The target is a Post-SET domain-containing protein from Actinomycetota, possibly a single domain of it. Its site combines a helical stretch, bearing both charged and hydrophobic side chains, with neighbouring strands. The binder is a nanobody, numbered sequentially along its chain rather than by an antibody scheme. All structures and binding effects here come from a model, and none is an experimental result.

Target sequence: MEAGQDWERKAFACECSDPSCRELVEITPDEHDFVRRVPNRRVVRVGHADYENERVLMEEPGRFQVVERF

Starting nanobody: QVQLVESVGGLVQPGDSLRLSCAASGPGFTLLSMAWFRQVPGKEREFVSHIDWLLETEYADSVEGRFTISRDSAKRTVYLQMNTLAPEDTAAYYCAASTKPLDDGTKPEEYDSWGQGTLVTVSS

This is the structural model for those sequences.
């Protein structure tokens, strides 16, 4: 049963540093709130991290990465 | 409601190691926090260790350096590796989890799910 992985996920804008990015990430509001309670953390599309200015804290393969800006 | 089941504890000698596990079942909400607490009869439940969804950890001073918390998100399971056990570590150990972000992971009242506890006895 796969119900829990997809349940209550919402579309949020990718929060990468590319101002032209229009991609979305699917993440639950509670997960997003968890990330954003730390102001320099962001949720980005996989592959959109800026390694010069951010470190990747975790990745959900094929869905999103959680990053932290220096 | 998420259900938590701890592994069987044990009776060990001072200096021994023991590994506890706690598996979550039921609704598939993401477990944003998982923690271990312990309790000796007649005392308040004491924080032992916490691990969050991003794998950041926290330890009580009394166990830091001896205990290691880890988790396997795919199996929805948290582990506590207890090394260099001493008689003062004797307690019922409880697994806890939250599906909401926490303000203070050391406070038991912030957790919404609890295991039934497992006894660890370190002989004196």
């Amino acid at each position: 049963m796969e119900a829990g992985q997809d349940w209550e996920r919402k579309a949020f804008a990718c929060e990468c540093s590319d101002p032209s990015c229009r991609e979305l990430v699917e993440i639950t509001p509670d997960e997003h709130d968890f990330v954003r309670r730390v102001p320099n953390r962001r949720v980005v599309r996989v592959g959109h991290a800026d390694y010069e200015n951010e470190r990747v804290l975790m990745e959900e393969p094929g869905r999103f990465q959680v990053v932290e800006r220096f | 409601q998420v259900q938590l089941v701890e592994s069987v504890g044990g009776l060990v000698q001072p200096g021994d190691s023991l590994r506890l596990s706690c598996a979550a079942s039921g609704p598939g909400f993401t477990l944003l926090s998982m923690a271990w607490f312990r309790q000796v009869p007649g005392k308040e439940r004491e924080f032992v260790s916490h691990i969050d969804w991003l794998l950041e950890t926290e330890y009580a001073d009394s166990v830091e350096g001896r205990f290691t918390i880890s988790r396997d998100s795919a199996k929805r399971t948290v582990y506590l590796q207890m090394n260099t056990l001493a008689p003062e570590d004797t307690a019922a150990y409880y697994c806890a989890a939250s599906t909401k972000p926490l303000d203070d992971g050391t406070k038991p009242e912030e957790y919404d799910s609890w295991g039934q506890g497992t006894l660890v006895t370190v002989s004196s």

In the starting design, CDR1 places F29 against target W7, hydrogen-bonds T30 to target E31, and rests L32 on target F34. In CDR2, D52, W53 and L54 also meet F34. W53 extends to target E31, M58 and F64, L54 extends to target R41, M58 and V66, and E56 forms a salt bridge with R41. From CDR3, P101 lies against target F34 and R37. Every swap is in the nanobody, and each mutant is built on and compared with the running best.

L32R with L54P is predicted to destabilize the complex severely. Both leucines touch target F34 beforehand, and the model cannot place the mutant reliably. Arginine brings charge to an aromatic contact, while proline shortens a side chain and constrains the loop, so either could be responsible.

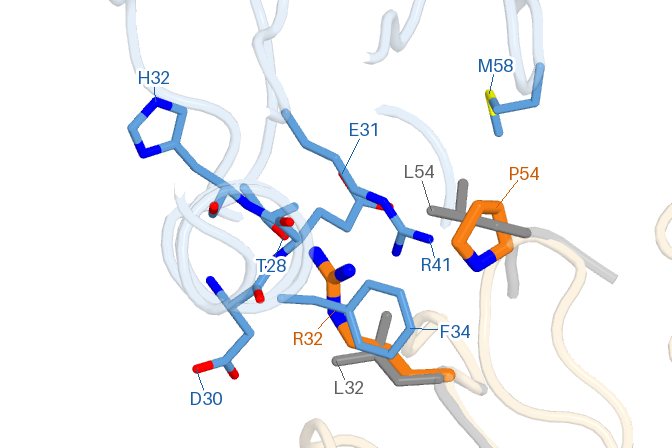
L32R and L54P, laid onto the earlier pose near target E31, F34, R41 and M58, with old side chains in gray, new ones in orange and target residues in blue. Throughout, dashed lines are the polar contacts of just the one model drawn; the discussion ignores those that don't recur across predictions.

With W53Y and T99V, predicted binding is sharply reduced, and no dependable pose remains. W53 spans target E31, F34, M58 and F64, whereas T99 has no consistent contact. Tyrosine's smaller, hydroxyl-bearing ring may cover that patch poorly, though an effect of V99 cannot be excluded.

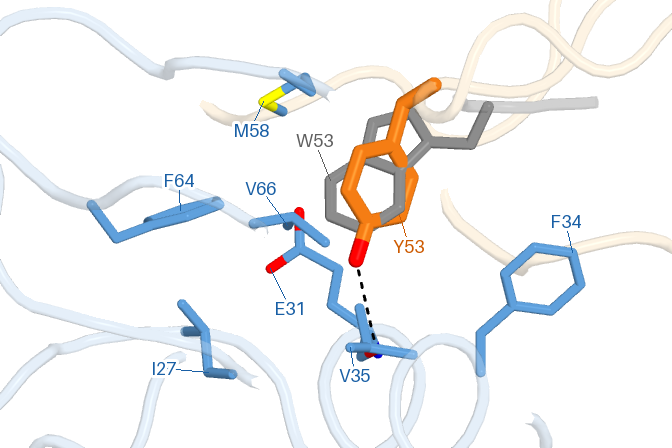
W53Y with target E31, F34, M58 and F64.

G28N is predicted to improve binding. Neither glycine nor asparagine at this CDR1 position keeps a steady hold on the target, so the contacts do not explain the gain. The mutant becomes the running best.

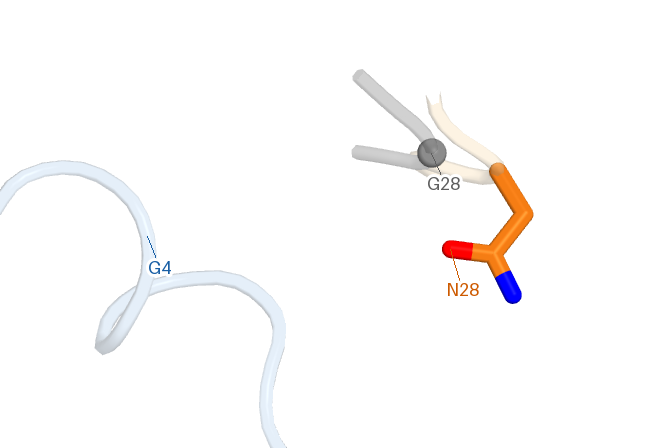
G28N with target G4.

The mutant carrying F29Y and L32R is less likely to bind, by the model. The nanobody shifts, and residue 29 moves from target W7 to G4. Where L32 lay against target D30, E31 and F34, arginine forms salt bridges with E31 and E60 but sits close to the like charge of R63. Binder T30 trades its hydrogen bond to E31 for a backbone one to Q5, P101 leaves target D33, and W53 gains target V35 and V66. The new contacts apparently do not repay what is lost, and both swaps are dropped.

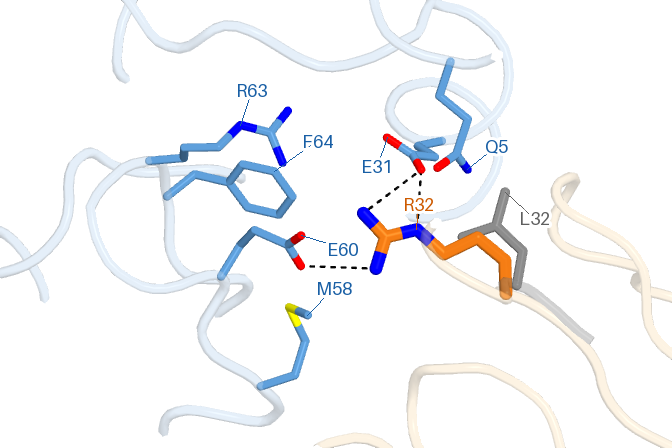
L32R, with the old binder laid onto the new pose, near target E31, E60 and R63.

Together, L102I and D112A in CDR3 are predicted to stabilize the complex. L102 has a backbone hydrogen bond to target R37, which I102 only grazes, and residue 112 makes no lasting contact in either form. Removing a negative charge might help against an acidic target, but the contacts offer no explanation and neither swap is tested alone. Both join N28 in the running best.

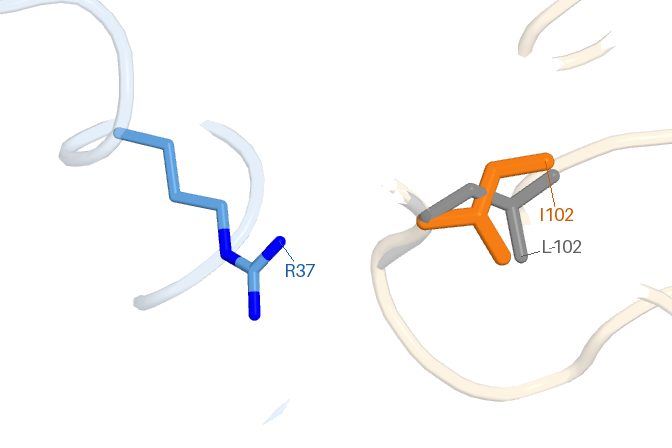
L102I with target R37.

D52N is predicted to be very harmful. Aspartate rests against target F34, while asparagine, nearly the same shape but neutral, hardly reaches it. The loosened contact may contribute, though it is a small change for so large a loss. The running best keeps D52.

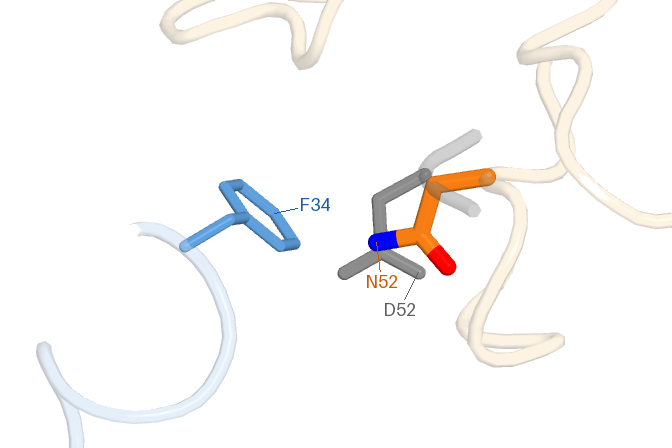
D52N with target F34.

Combining L32V and T99N is predicted to impair binding greatly, and the model finds no convincing arrangement. In the running best, L32 contacts target D30, E31 and F34, and T99 just brushes D30. Valine is hydrophobic but may be too short to fill leucine's place, although N99 could share the blame.

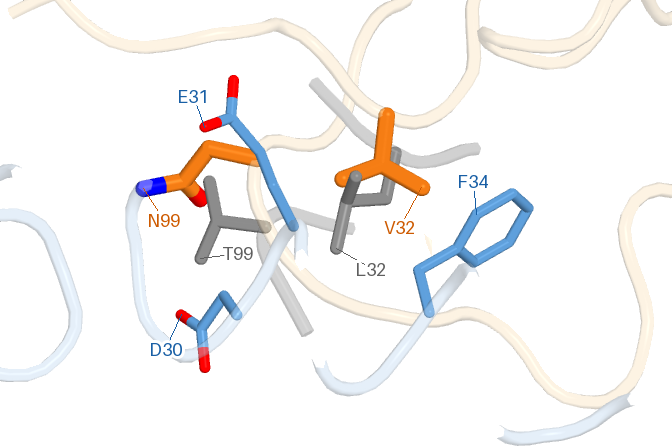
L32V and T99N with target D30, E31 and F34.

D52G plus L54E makes the nanobody far less likely to bind, by the model, and leaves its position uncertain. Glycine removes a side chain from target F34. Glutamate puts a charge where leucine meets target F34, M58 and V66, a nonpolar surface that would offer little in return for stripping away its water. Either change could account for the loss.

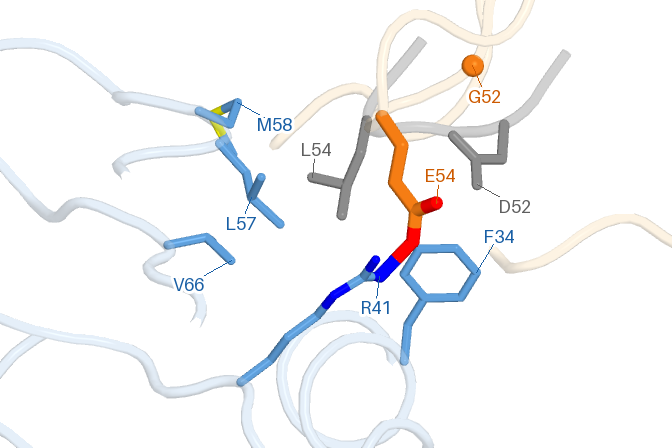
D52G and L54E with target F34, M58 and V66.

When F29S accompanies D52N, predicted binding is improved. F29 gives up its contact with target W7, serine only skims target E8, and binder K100 loses a salt bridge to target D6. N52, however, now sits against F34 as aspartate did. Since D52N alone fares badly on the same background, F29S makes the difference when N52 is present. Letting go of the target's N-terminal segment may allow the loops to settle better around F34. Both swaps enter the running best.

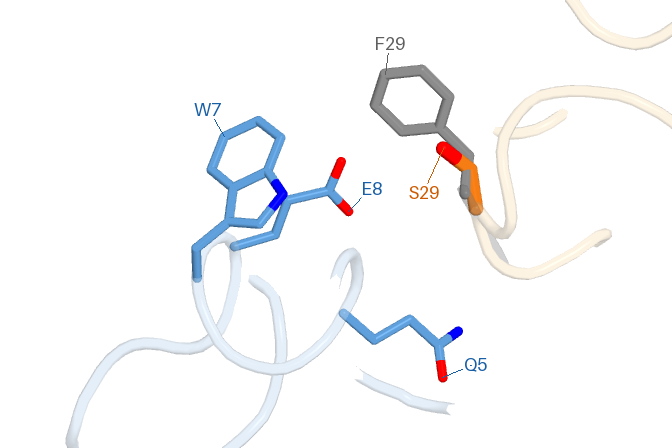
F29S with target Q5, W7 and E8.

L32R paired with N52K is predicted to destabilize the complex heavily. Two residues that touch target F34 become long and positively charged, and the model no longer settles on a pose. The acidic D30 and E31 of the target are close by, but crowding around the aromatic ring plausibly outweighs any attraction.

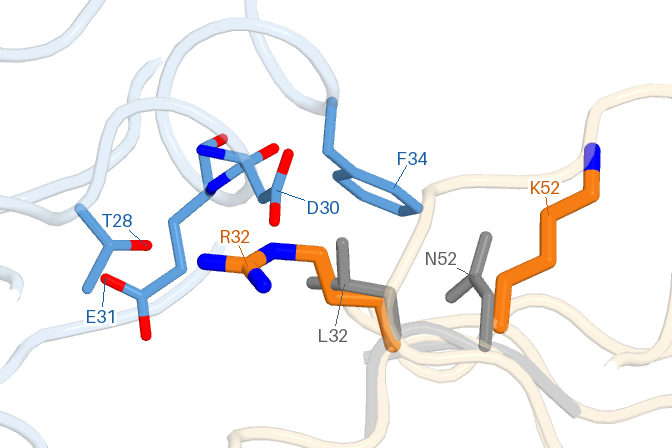
L32R and N52K, laid onto the earlier pose near target D30, E31 and F34.

Predicted binding falls steeply with L54N and T99V, and this mutant has no trustworthy placement. Asparagine is close to leucine in size but polar, a poor match for target F34, M58 and V66. That seems a likelier cause than altering T99's glancing contact with target D30, yet both mutants containing V99 fare badly, so it is not cleared.

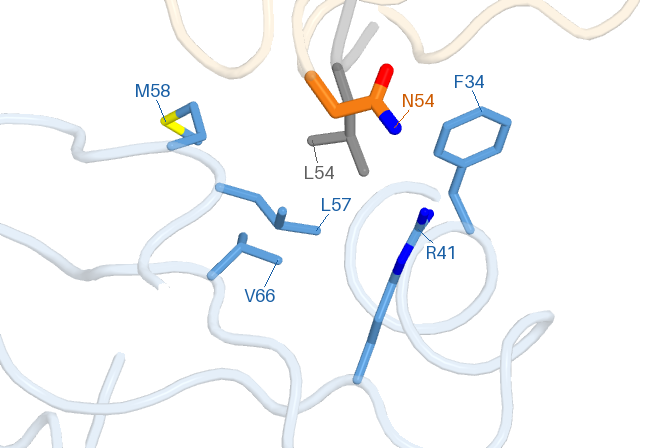
L54N with target F34, M58 and V66.

E56D is predicted to impair binding. The salt bridge to target R41 survives, and binder L54 even gains contact with that arginine. Aspartate is one carbon shorter, so it may hold the bridge with poorer geometry or draw the loop out of position. The running best retains glutamate.

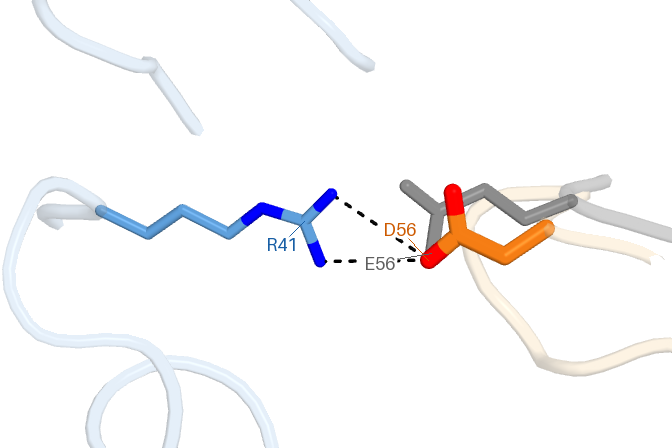
E56D with target R41.

The pair L32I and T99R is predicted to be harmful. Isoleucine keeps target E31 and F34 but loses D30, as does binder K100. Residue 99, formerly at the fringe of D30, now forms a salt bridge with target D6 and lies against W7, which binder S29 also meets. Contact thus moves from the helix toward the N-terminal segment, apparently a poor exchange, though the two swaps cannot be separated.

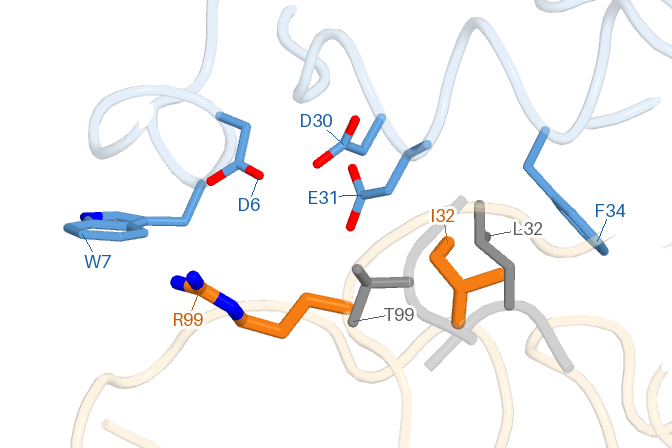
L32I and T99R with target D6, W7, D30, E31 and F34.

With N52Q, predicted binding is greatly reduced. Glutamine keeps the amide and adds a carbon, yet makes only faint contact with target F34, where asparagine sat snugly. The space beside the ring seems to suit a short side chain.

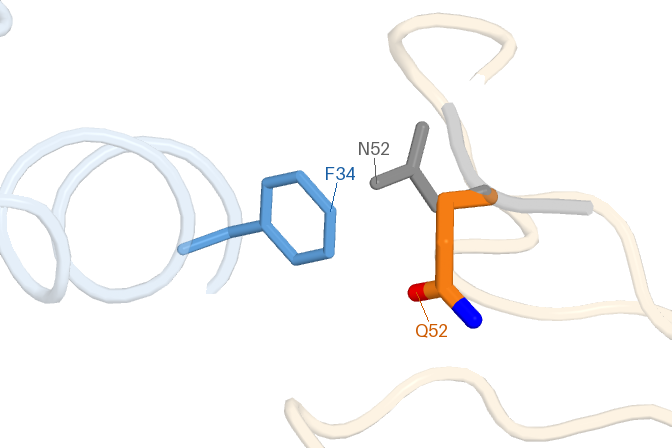
N52Q with target F34.

L32E and W53G together are predicted to destabilize the complex drastically, leaving no credible pose. Glycine removes the whole ring system that covers target E31, F34, M58 and F64. Glutamate replaces leucine's nonpolar contact with a negative charge next to target D30 and E31, so both changes look chemically unsuited.

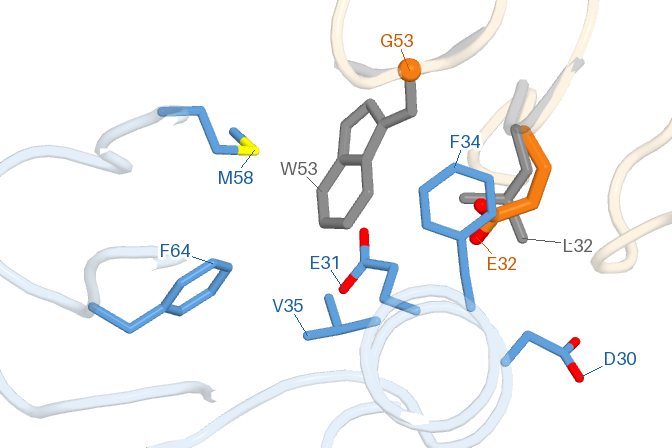
L32E and W53G, laid onto the earlier pose near target D30, E31, F34, M58 and F64.

A mutant with W53F and D103Y is much less likely to bind, by the model. Phenylalanine still reaches target E31, M58 and F64 but misses F34, and tyrosine abandons D103's salt bridge with target R37 without finding a steady partner. Binder T30 switches its hydrogen bond from target E31 to T28, L32 loses D30, and L54 loses M58. The smaller ring and the missing charge may both loosen the interface.

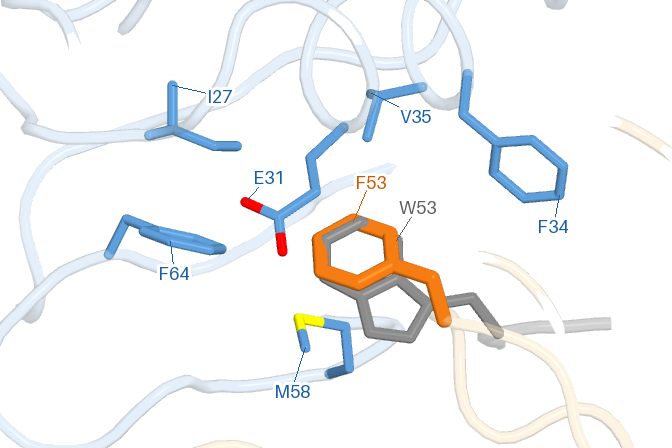
W53F with target E31, F34, M58 and F64.

The best design overall carries G28N, F29S, D52N, L102I and D112A. Its predicted binding is much improved over the start, and the model is confident of its interface.

Final nanobody: QVQLVESVGGLVQPGDSLRLSCAASGPNSTLLSMAWFRQVPGKEREFVSHINWLLETEYADSVEGRFTISRDSAKRTVYLQMNTLAPEDTAAYYCAASTKPIDDGTKPEEYASWGQGTLVTVSS

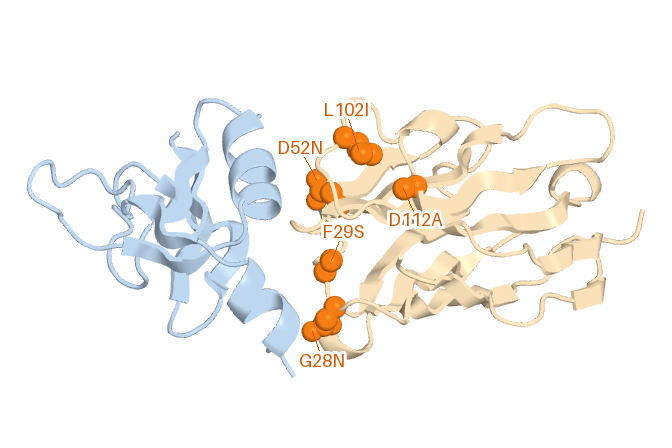
The whole final complex, with the target in pale blue, the binder in pale orange and side chains that differ from the start as orange spheres.

The predictions favor a binder that surrounds target F34 and covers the adjoining M58, F64 and V66. That calls for leucine at binder positions 32 and 54, tryptophan at 53, and a short side chain at 52, with P101 meeting the ring from CDR3. Asparagine at 52 is favored only alongside serine at 29. Around this core, the preferred design pairs binder T30 with target E31 through a hydrogen bond, and makes salt bridges from E56 to R41, K100 to D30 and D103 to R37. Of these, only position 56 is varied alone, and there glutamate is preferred to aspartate.

The model disfavors mutants that put charged, polar or β-branched residues in place of those leucines, shrink W53, or lengthen residue 52, although most of that evidence comes from paired swaps. It does not reward the added contacts with the target's N-terminal segment, or new salt bridges that come at the expense of contact with the helix. Its gains come from mutants that alter the margins of the interface while keeping the hydrophobic contacts around F34 intact.